Fitting a nanobody to an anti-sigma factor antagonist

A binder at this site has to cover exposed leucine and isoleucine side chains that lie among arginines and acidic residues, where helices give way to loops. Burying the greasy groups is favorable, but any polar group that loses its water in the process needs a new partner. The target is an anti-sigma factor antagonist from Acidimicrobiia, and the binder is a nanobody. All structures are computer models, and all effects on binding are predicted from them, not measured.

Target sequence: MTQPEDLLTIETSDHGLRAVGEIDAHTAPTLAAAIDAAAPTVRLDLSGVEFVDSSGLRVLIDAHQRLQEAGGSLTLATPSAAVRRLLEISGVDDYLVVEA

Starting nanobody: QVQLVESGGGSVQAGGSLRLSCAASGNVDSILVMGWFRQAPGKEREGVAALLLEFGIKYYADSVKGRFTVSLDNAKNTVYLQMNSLKPEDTALYYCAAITLEAEGSPRSPEAYKYWGQGTQVTVSA

Folding the sequences together gives this model.
Amino acid sequence: MTQPEDLLTIETSDHGLRAVGEIDAHTAPTLAAAIDAAAPTVRLDLSGVEFVDSSGLRVLIDAHQRLQEAGGSLTLATPSAAVRRLLEISGVDDYLVVEA
Amino acid sequence: QVQLVESGGGSVQAGGSLRLSCAASGNVDSILVMGWFRQAPGKEREGVAALLLEFGIKYYADSVKGRFTVSLDNAKNTVYLQMNSLKPEDTALYYCAAITLEAEGSPRSPEAYKYWGQGTQVTVSA
């Protein structure tokens, strides 16, 4: 049985965006485009993110900076264990805006 | 596998400056954070500065803010620690260290760092 090639889904609602699946070099552009389309004030739910690497970190940091410069914001909601670990080991957990 | 080699340590009078270098080799693409730690005689090892490489975000201990600067030369895979306005209390063995993507913990904690250099001595005389 062939596994799907698209390992990241972006869901949109009145409350913002939700990323589900894996964020890596292959899928990171999809996340970046979704954030840009929802700018300038974006809430991104990361509870469904099963894997994330430095490509995902690049998207989050770059988006944070761009939205902040535009007078908006990027708020991260409900980060999964994978996302929390990456934010912690990189030291950006106080740099990015994370909801409780 | 990552190798880290420090250089630039030495003796200087209070108020002076030194620049430490940490050259990284091996699988350098795996490095997320480069950090500097120090250990003075009779004290516990403490974090001094760290750099989140690709993004240029810098972290400093309160005791060195405004006096020390961390920077990166991507072409040489080398991180520098510029130490200005040195004080006798800065005397210590300085270590370079690296966090990789597979690590757990934070840049403030030595336990997160998988790779360490041999250390370079900095001595600041009154």

Numbering runs sequentially along each chain and follows no antibody scheme. At the outset, the binder's CDR1 touches target I89 and S90. Its CDR2 reaches from target L57, R58 and I61 to S90, G91 and Y95, and its CDR3 lies mainly along target R85 and I89.

The first design makes the binder changes E54D+I99Y+E104T, and affinity is predicted to increase. In CDR3, I99 only grazed target I89, whereas Y99 packs against it and hydrogen-bonds to its backbone. T104 gives up the glutamate's packing on target R85, and in CDR2, D54 trades a salt bridge with target R58 for a backbone hydrogen bond. Binder S106 gains contact with target E88, while L32 and P107 each lose some packing. Tyrosine plausibly suits a spot offering both a greasy side chain and a polar backbone, but the changes share the credit. This becomes the running best.

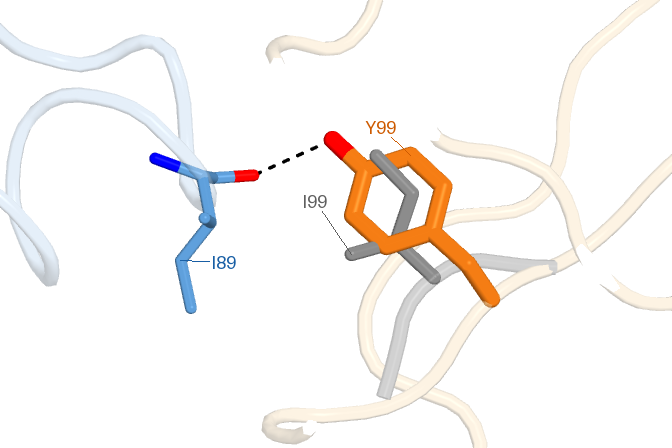
Binder change I99Y beside target I89, with the old side chain gray, the new one orange and target residues blue. Here and below, any dashes link polar atoms that lie close in one sampled model; only those that persist from model to model count as bonds in the text.

With L101Y+G105T, both in CDR3, predicted affinity is severely compromised. Binder L101 had a backbone hydrogen bond to target R85, and G105 lay lightly against target E88 and I89. The variant cannot be docked with confidence, so its contacts are unknown. Either bulkier residue might crowd the loop, and neither is kept.

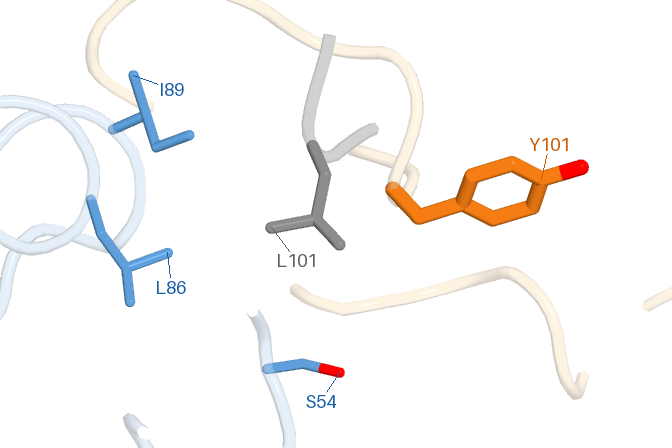
Binder change L101Y near target S54, L86 and I89.

The modeled interaction suffers greatly with Y99L+A103I, and no reliable arrangement emerges. Leucine lacks the hydroxyl that presumably bonds binder Y99 to the backbone of target I89. Isoleucine adds a branched side chain where binder A103 bonds through its backbone to target R85. Either could be responsible.

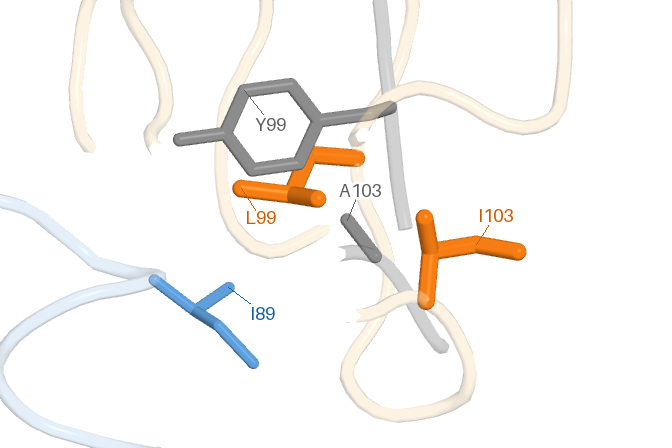
Binder changes A103I and Y99L near target I89.

Modeling suggests that I57L+T104S loosens binding sharply relative to the running best. Binder I57, in CDR2, packed against target I61 and Y95, while T104 only brushed target I89. Both changes are conservative, yet the variant's position is uncertain, and this pair alone cannot show which matters.

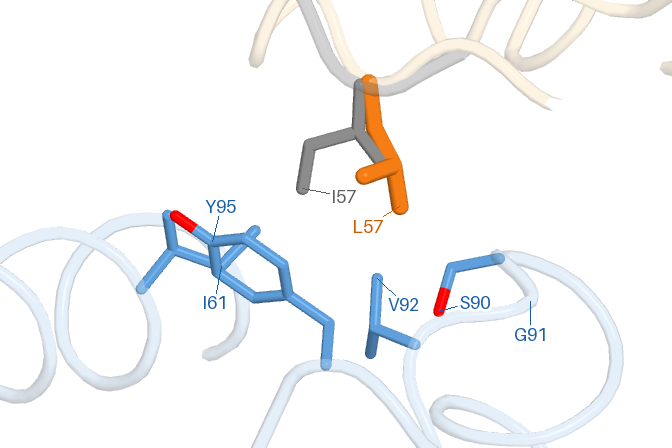
Binder change I57L, overlaid on the earlier pose, with target I61, S90, G91, V92 and Y95.

Applied to the running best, L32F+L52R+Y99G is predicted to disfavor binding strongly. Binder L32 and Y99 rested on target I89, and L52 on target S90. The design enlarges one of these side chains, removes another and puts a charge in place of the third. Without a trustworthy complex, their effects cannot be separated.

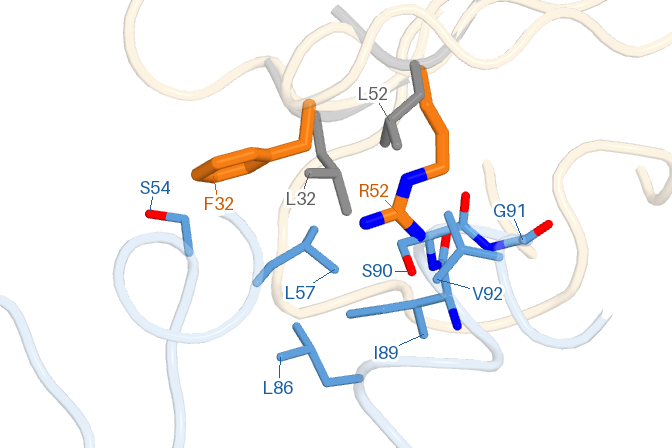
Binder changes L52R and L32F, overlaid on the earlier pose, with target S54, L57, L86 and I89 through V92.

I57L by itself gives a large predicted loss of affinity, again with no settled placement. The earlier change at binder position 104 is therefore not needed for such a loss. Moving the side chain's branch point may disturb the fit against target I61 and Y95, at least in this sequence background.

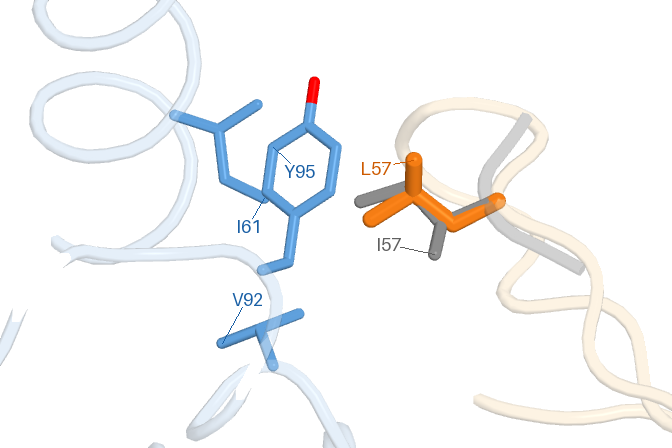
Binder change I57L, overlaid on the earlier pose, with target I61, V92 and Y95.

With F55V in CDR2, affinity is expected to fall steeply. The binder's phenyl ring spanned target L57, R58 and I61 on one helix. The variant has no dependable model, but valine is probably too short to cover that patch.

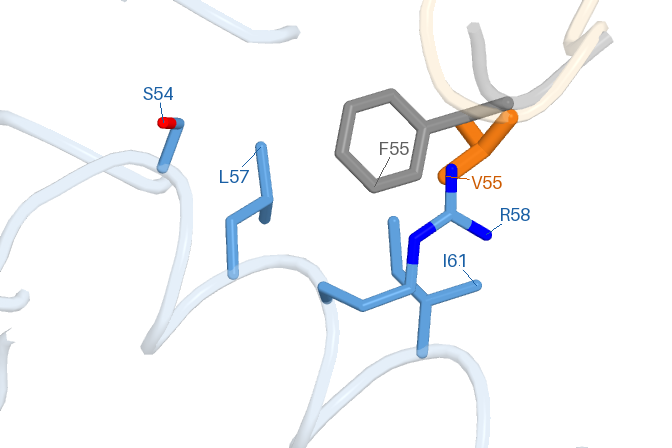
Binder change F55V, overlaid on the earlier pose, with target S54, L57, R58 and I61.

For L101A, computed affinity is badly compromised and the binding geometry is unresolved. Alanine could in principle keep the backbone hydrogen bond from binder L101 to target R85. The result therefore suggests that the side chain matters too, perhaps by filling space or supporting CDR3.

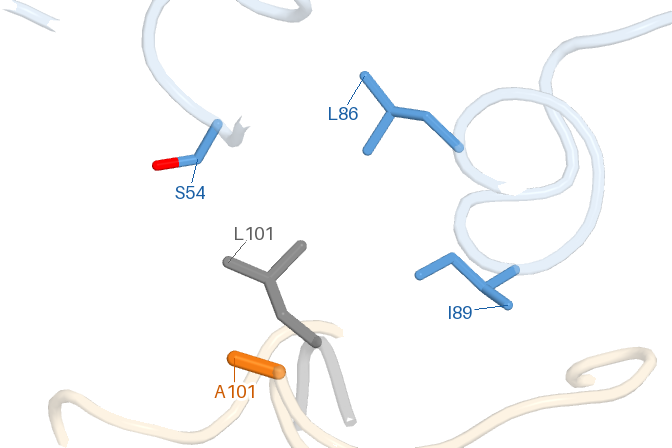
Binder change L101A, overlaid on the earlier pose, with target S54, L86 and I89.

The predicted interaction also suffers heavily with L32V in CDR1. Binder L32 packed against target I89, and valine, one carbon shorter, may not reach it. No confident complex is available to check this, and the running best stands.

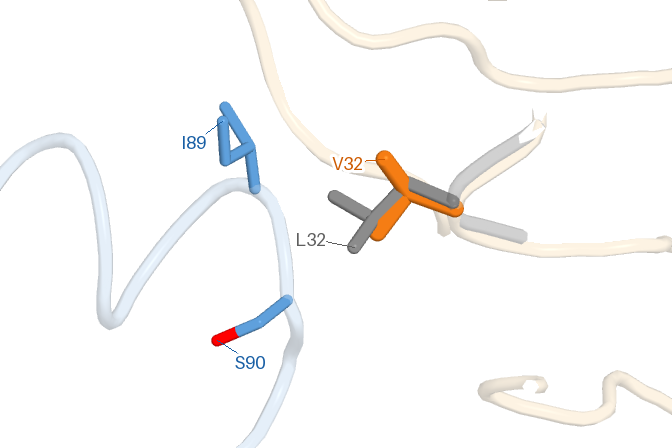
Binder change L32V, overlaid on the earlier pose, with target I89 and S90.

The modeled complex suggests that I31L+I57L tightens binding. Binder position 31, in CDR1, has no steady target contact before or after. Binder L57 keeps the packing on target Y95 but loses that on I61, and binder E102 gains a backbone hydrogen bond to target R85. Since I57L alone fared so poorly, I31L evidently alters its effect, though the contacts do not explain how. Both changes enter the running best.

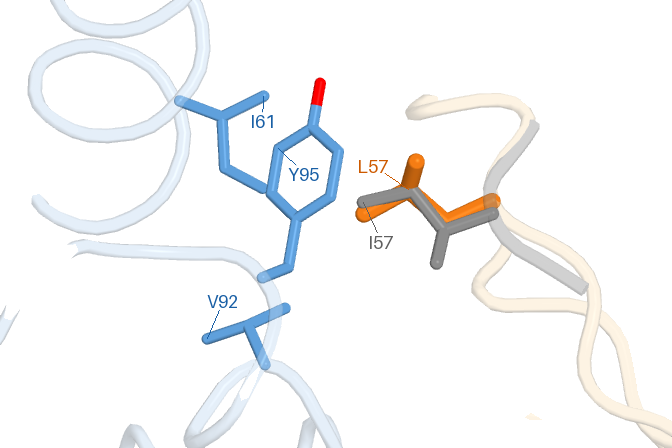
Binder change I57L near target I61, V92 and Y95.

On this new background, Y59P in CDR2 strongly disfavors binding in the model. Binder Y59 packed on target G91 and hydrogen-bonded to the backbone of S90 and G91, while proline makes no steady contact. The backbone bond between binder G105 and target I89 disappears as well. Proline has neither the reach nor the hydroxyl to serve this edge of the site, and it may also distort the binder's strand.

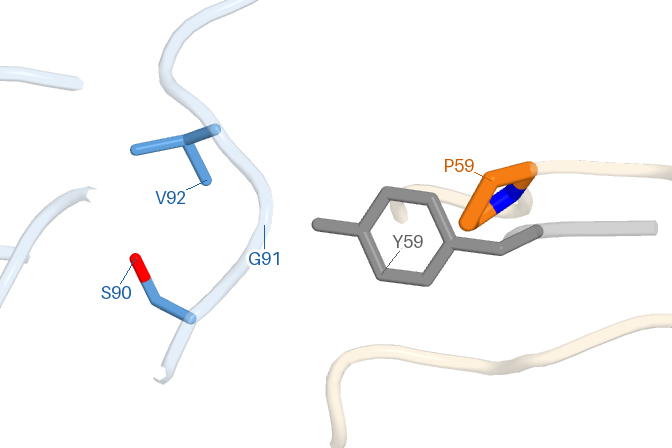
Binder change Y59P near target S90, G91 and V92.

The variant L32R+L57A shows a large predicted loss and cannot be placed reliably. Arginine brings a charge to where binder L32 met the nonpolar target I89, and alanine removes most of the side chain that lay on target Y95. Both plausibly cost hydrophobic packing.

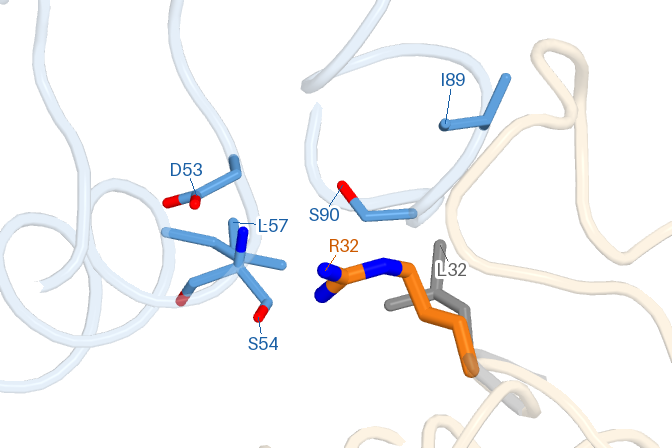
Binder change L32R, overlaid on the earlier pose, with target D53, S54, L57, I89 and S90.

With V33I+E102Y, affinity will probably drop a long way. Binder V33, in CDR1, made only glancing contact with target I89, and E102 bonded through its backbone to target R85. Added bulk, or the loss of a negative charge near that arginine, might be the cause, but the model is too uncertain to say.

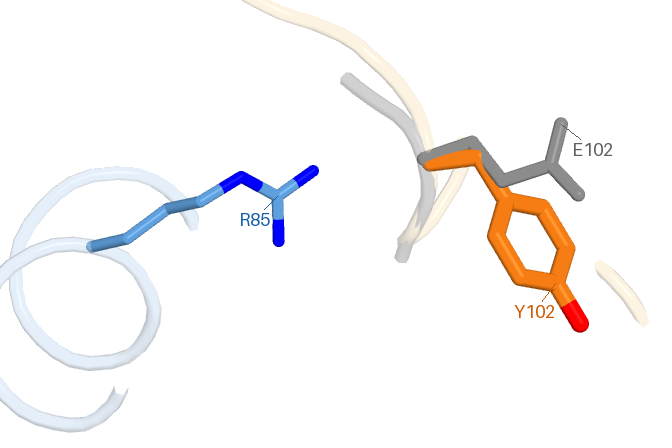
Binder change E102Y, overlaid on the earlier pose, with target R85.

Predicted affinity for Y59I+G105P+P107H is gravely compromised, with no convincing complex. Isoleucine cannot supply the hydroxyl of binder Y59. Proline restricts the backbone and removes its amide hydrogen where binder G105 bonded to target I89, and histidine replaces the P107 ring that sat on target S90 and G91. Any of these could contribute, and none is carried forward.

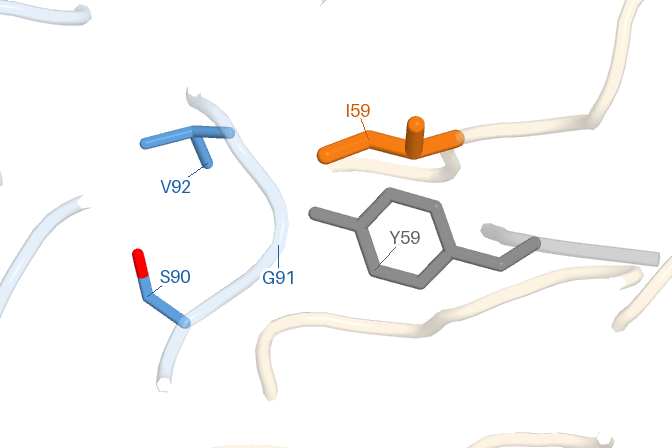
Binder change Y59I near target S90, G91 and V92.

The modeled interaction benefits from L101M. Binder M101 retains leucine's backbone hydrogen bond to target R85 and adds packing against target D53, S54, L86 and I89. A long, flexible, unbranched side chain appears to fit this recess, which would agree with the poor showing of short alanine and, less conclusively, of rigid tyrosine in a paired change. M101 joins the running best.

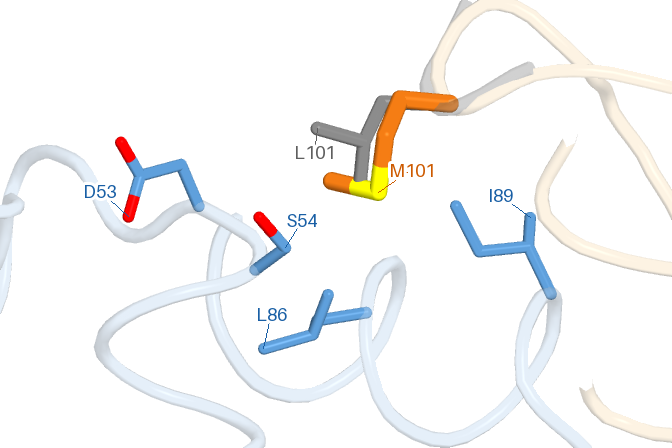
Binder change L101M among target D53, S54, L86 and I89.

The model indicates that F55L loosens binding greatly. Binder L55 still packs on target L57 and R58 but no longer reaches I61. Taken with the valine result, this suggests that being hydrophobic is not enough here and that the patch needs a broad side chain.

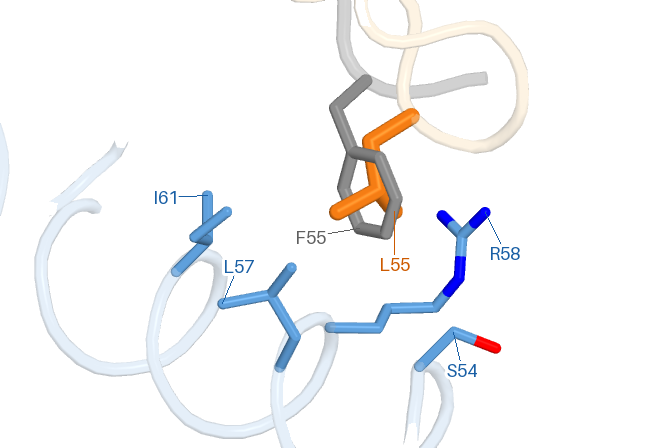
Binder change F55L near target S54, L57, R58 and I61.

Applied to the running best, F55W is predicted to be about neutral. Tryptophan keeps the packing on target L57, R58 and I61 and adds a hydrogen bond to target D62. Binder D54 meanwhile exchanges its backbone bond to target R58 for a salt bridge. The new polar contacts bring no clear gain, perhaps because they only replace bonds to water, and F55 is retained.

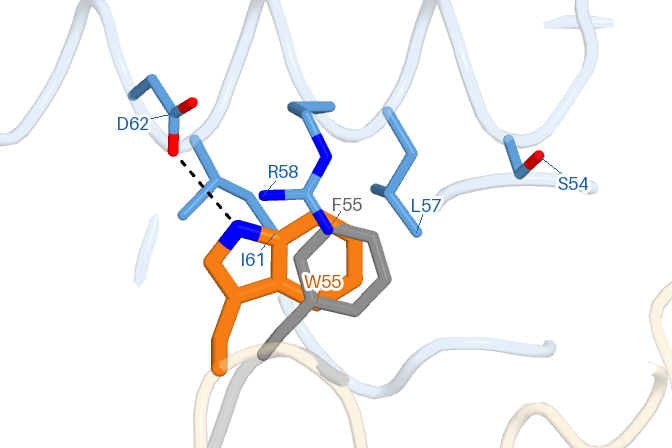
Binder change F55W near target S54, L57, R58, I61 and D62.

The best design overall carries I31L+E54D+I57L+I99Y+L101M+E104T. Its interface is modeled with confidence, and it is predicted to bind far better than the starting nanobody.

Final nanobody: QVQLVESGGGSVQAGGSLRLSCAASGNVDSLLVMGWFRQAPGKEREGVAALLLDFGLKYYADSVKGRFTVSLDNAKNTVYLQMNSLKPEDTALYYCAAYTMEATGSPRSPEAYKYWGQGTQVTVSA

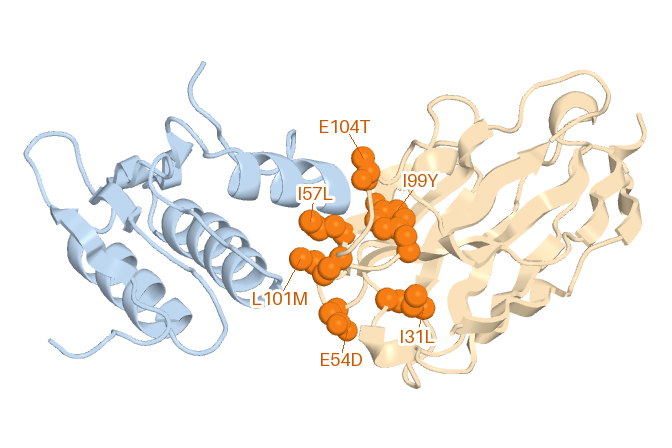
The whole final complex, with the target pale blue, the binder pale orange and side chains that differ from the start as orange spheres.

The predictions favor a binder that surrounds target I89, using leucine at binder position 32, tyrosine at 99 and a flexible methionine at 101 that also reaches target D53, S54 and L86. They favor an aromatic ring, phenylalanine or tryptophan, at binder 55 to span target L57, R58 and I61, and tyrosine at binder 59 to bond with the backbone of target S90 and G91. Target R85 is held by the backbone of binder residues 101 to 103, while binder G105 and P107 lie close along target I89 to G91. Leucine at binder 57 serves target Y95, but is favored only alongside L31.

The predictions argue against smaller side chains at binder 32, 55 and 101, and against proline at 59. Less certainly, because these changes came in groups, they discourage positive charges at binder 32 and 52, the loss of Y99, and extra bulk along the CDR3 stretch that meets the target through its backbone.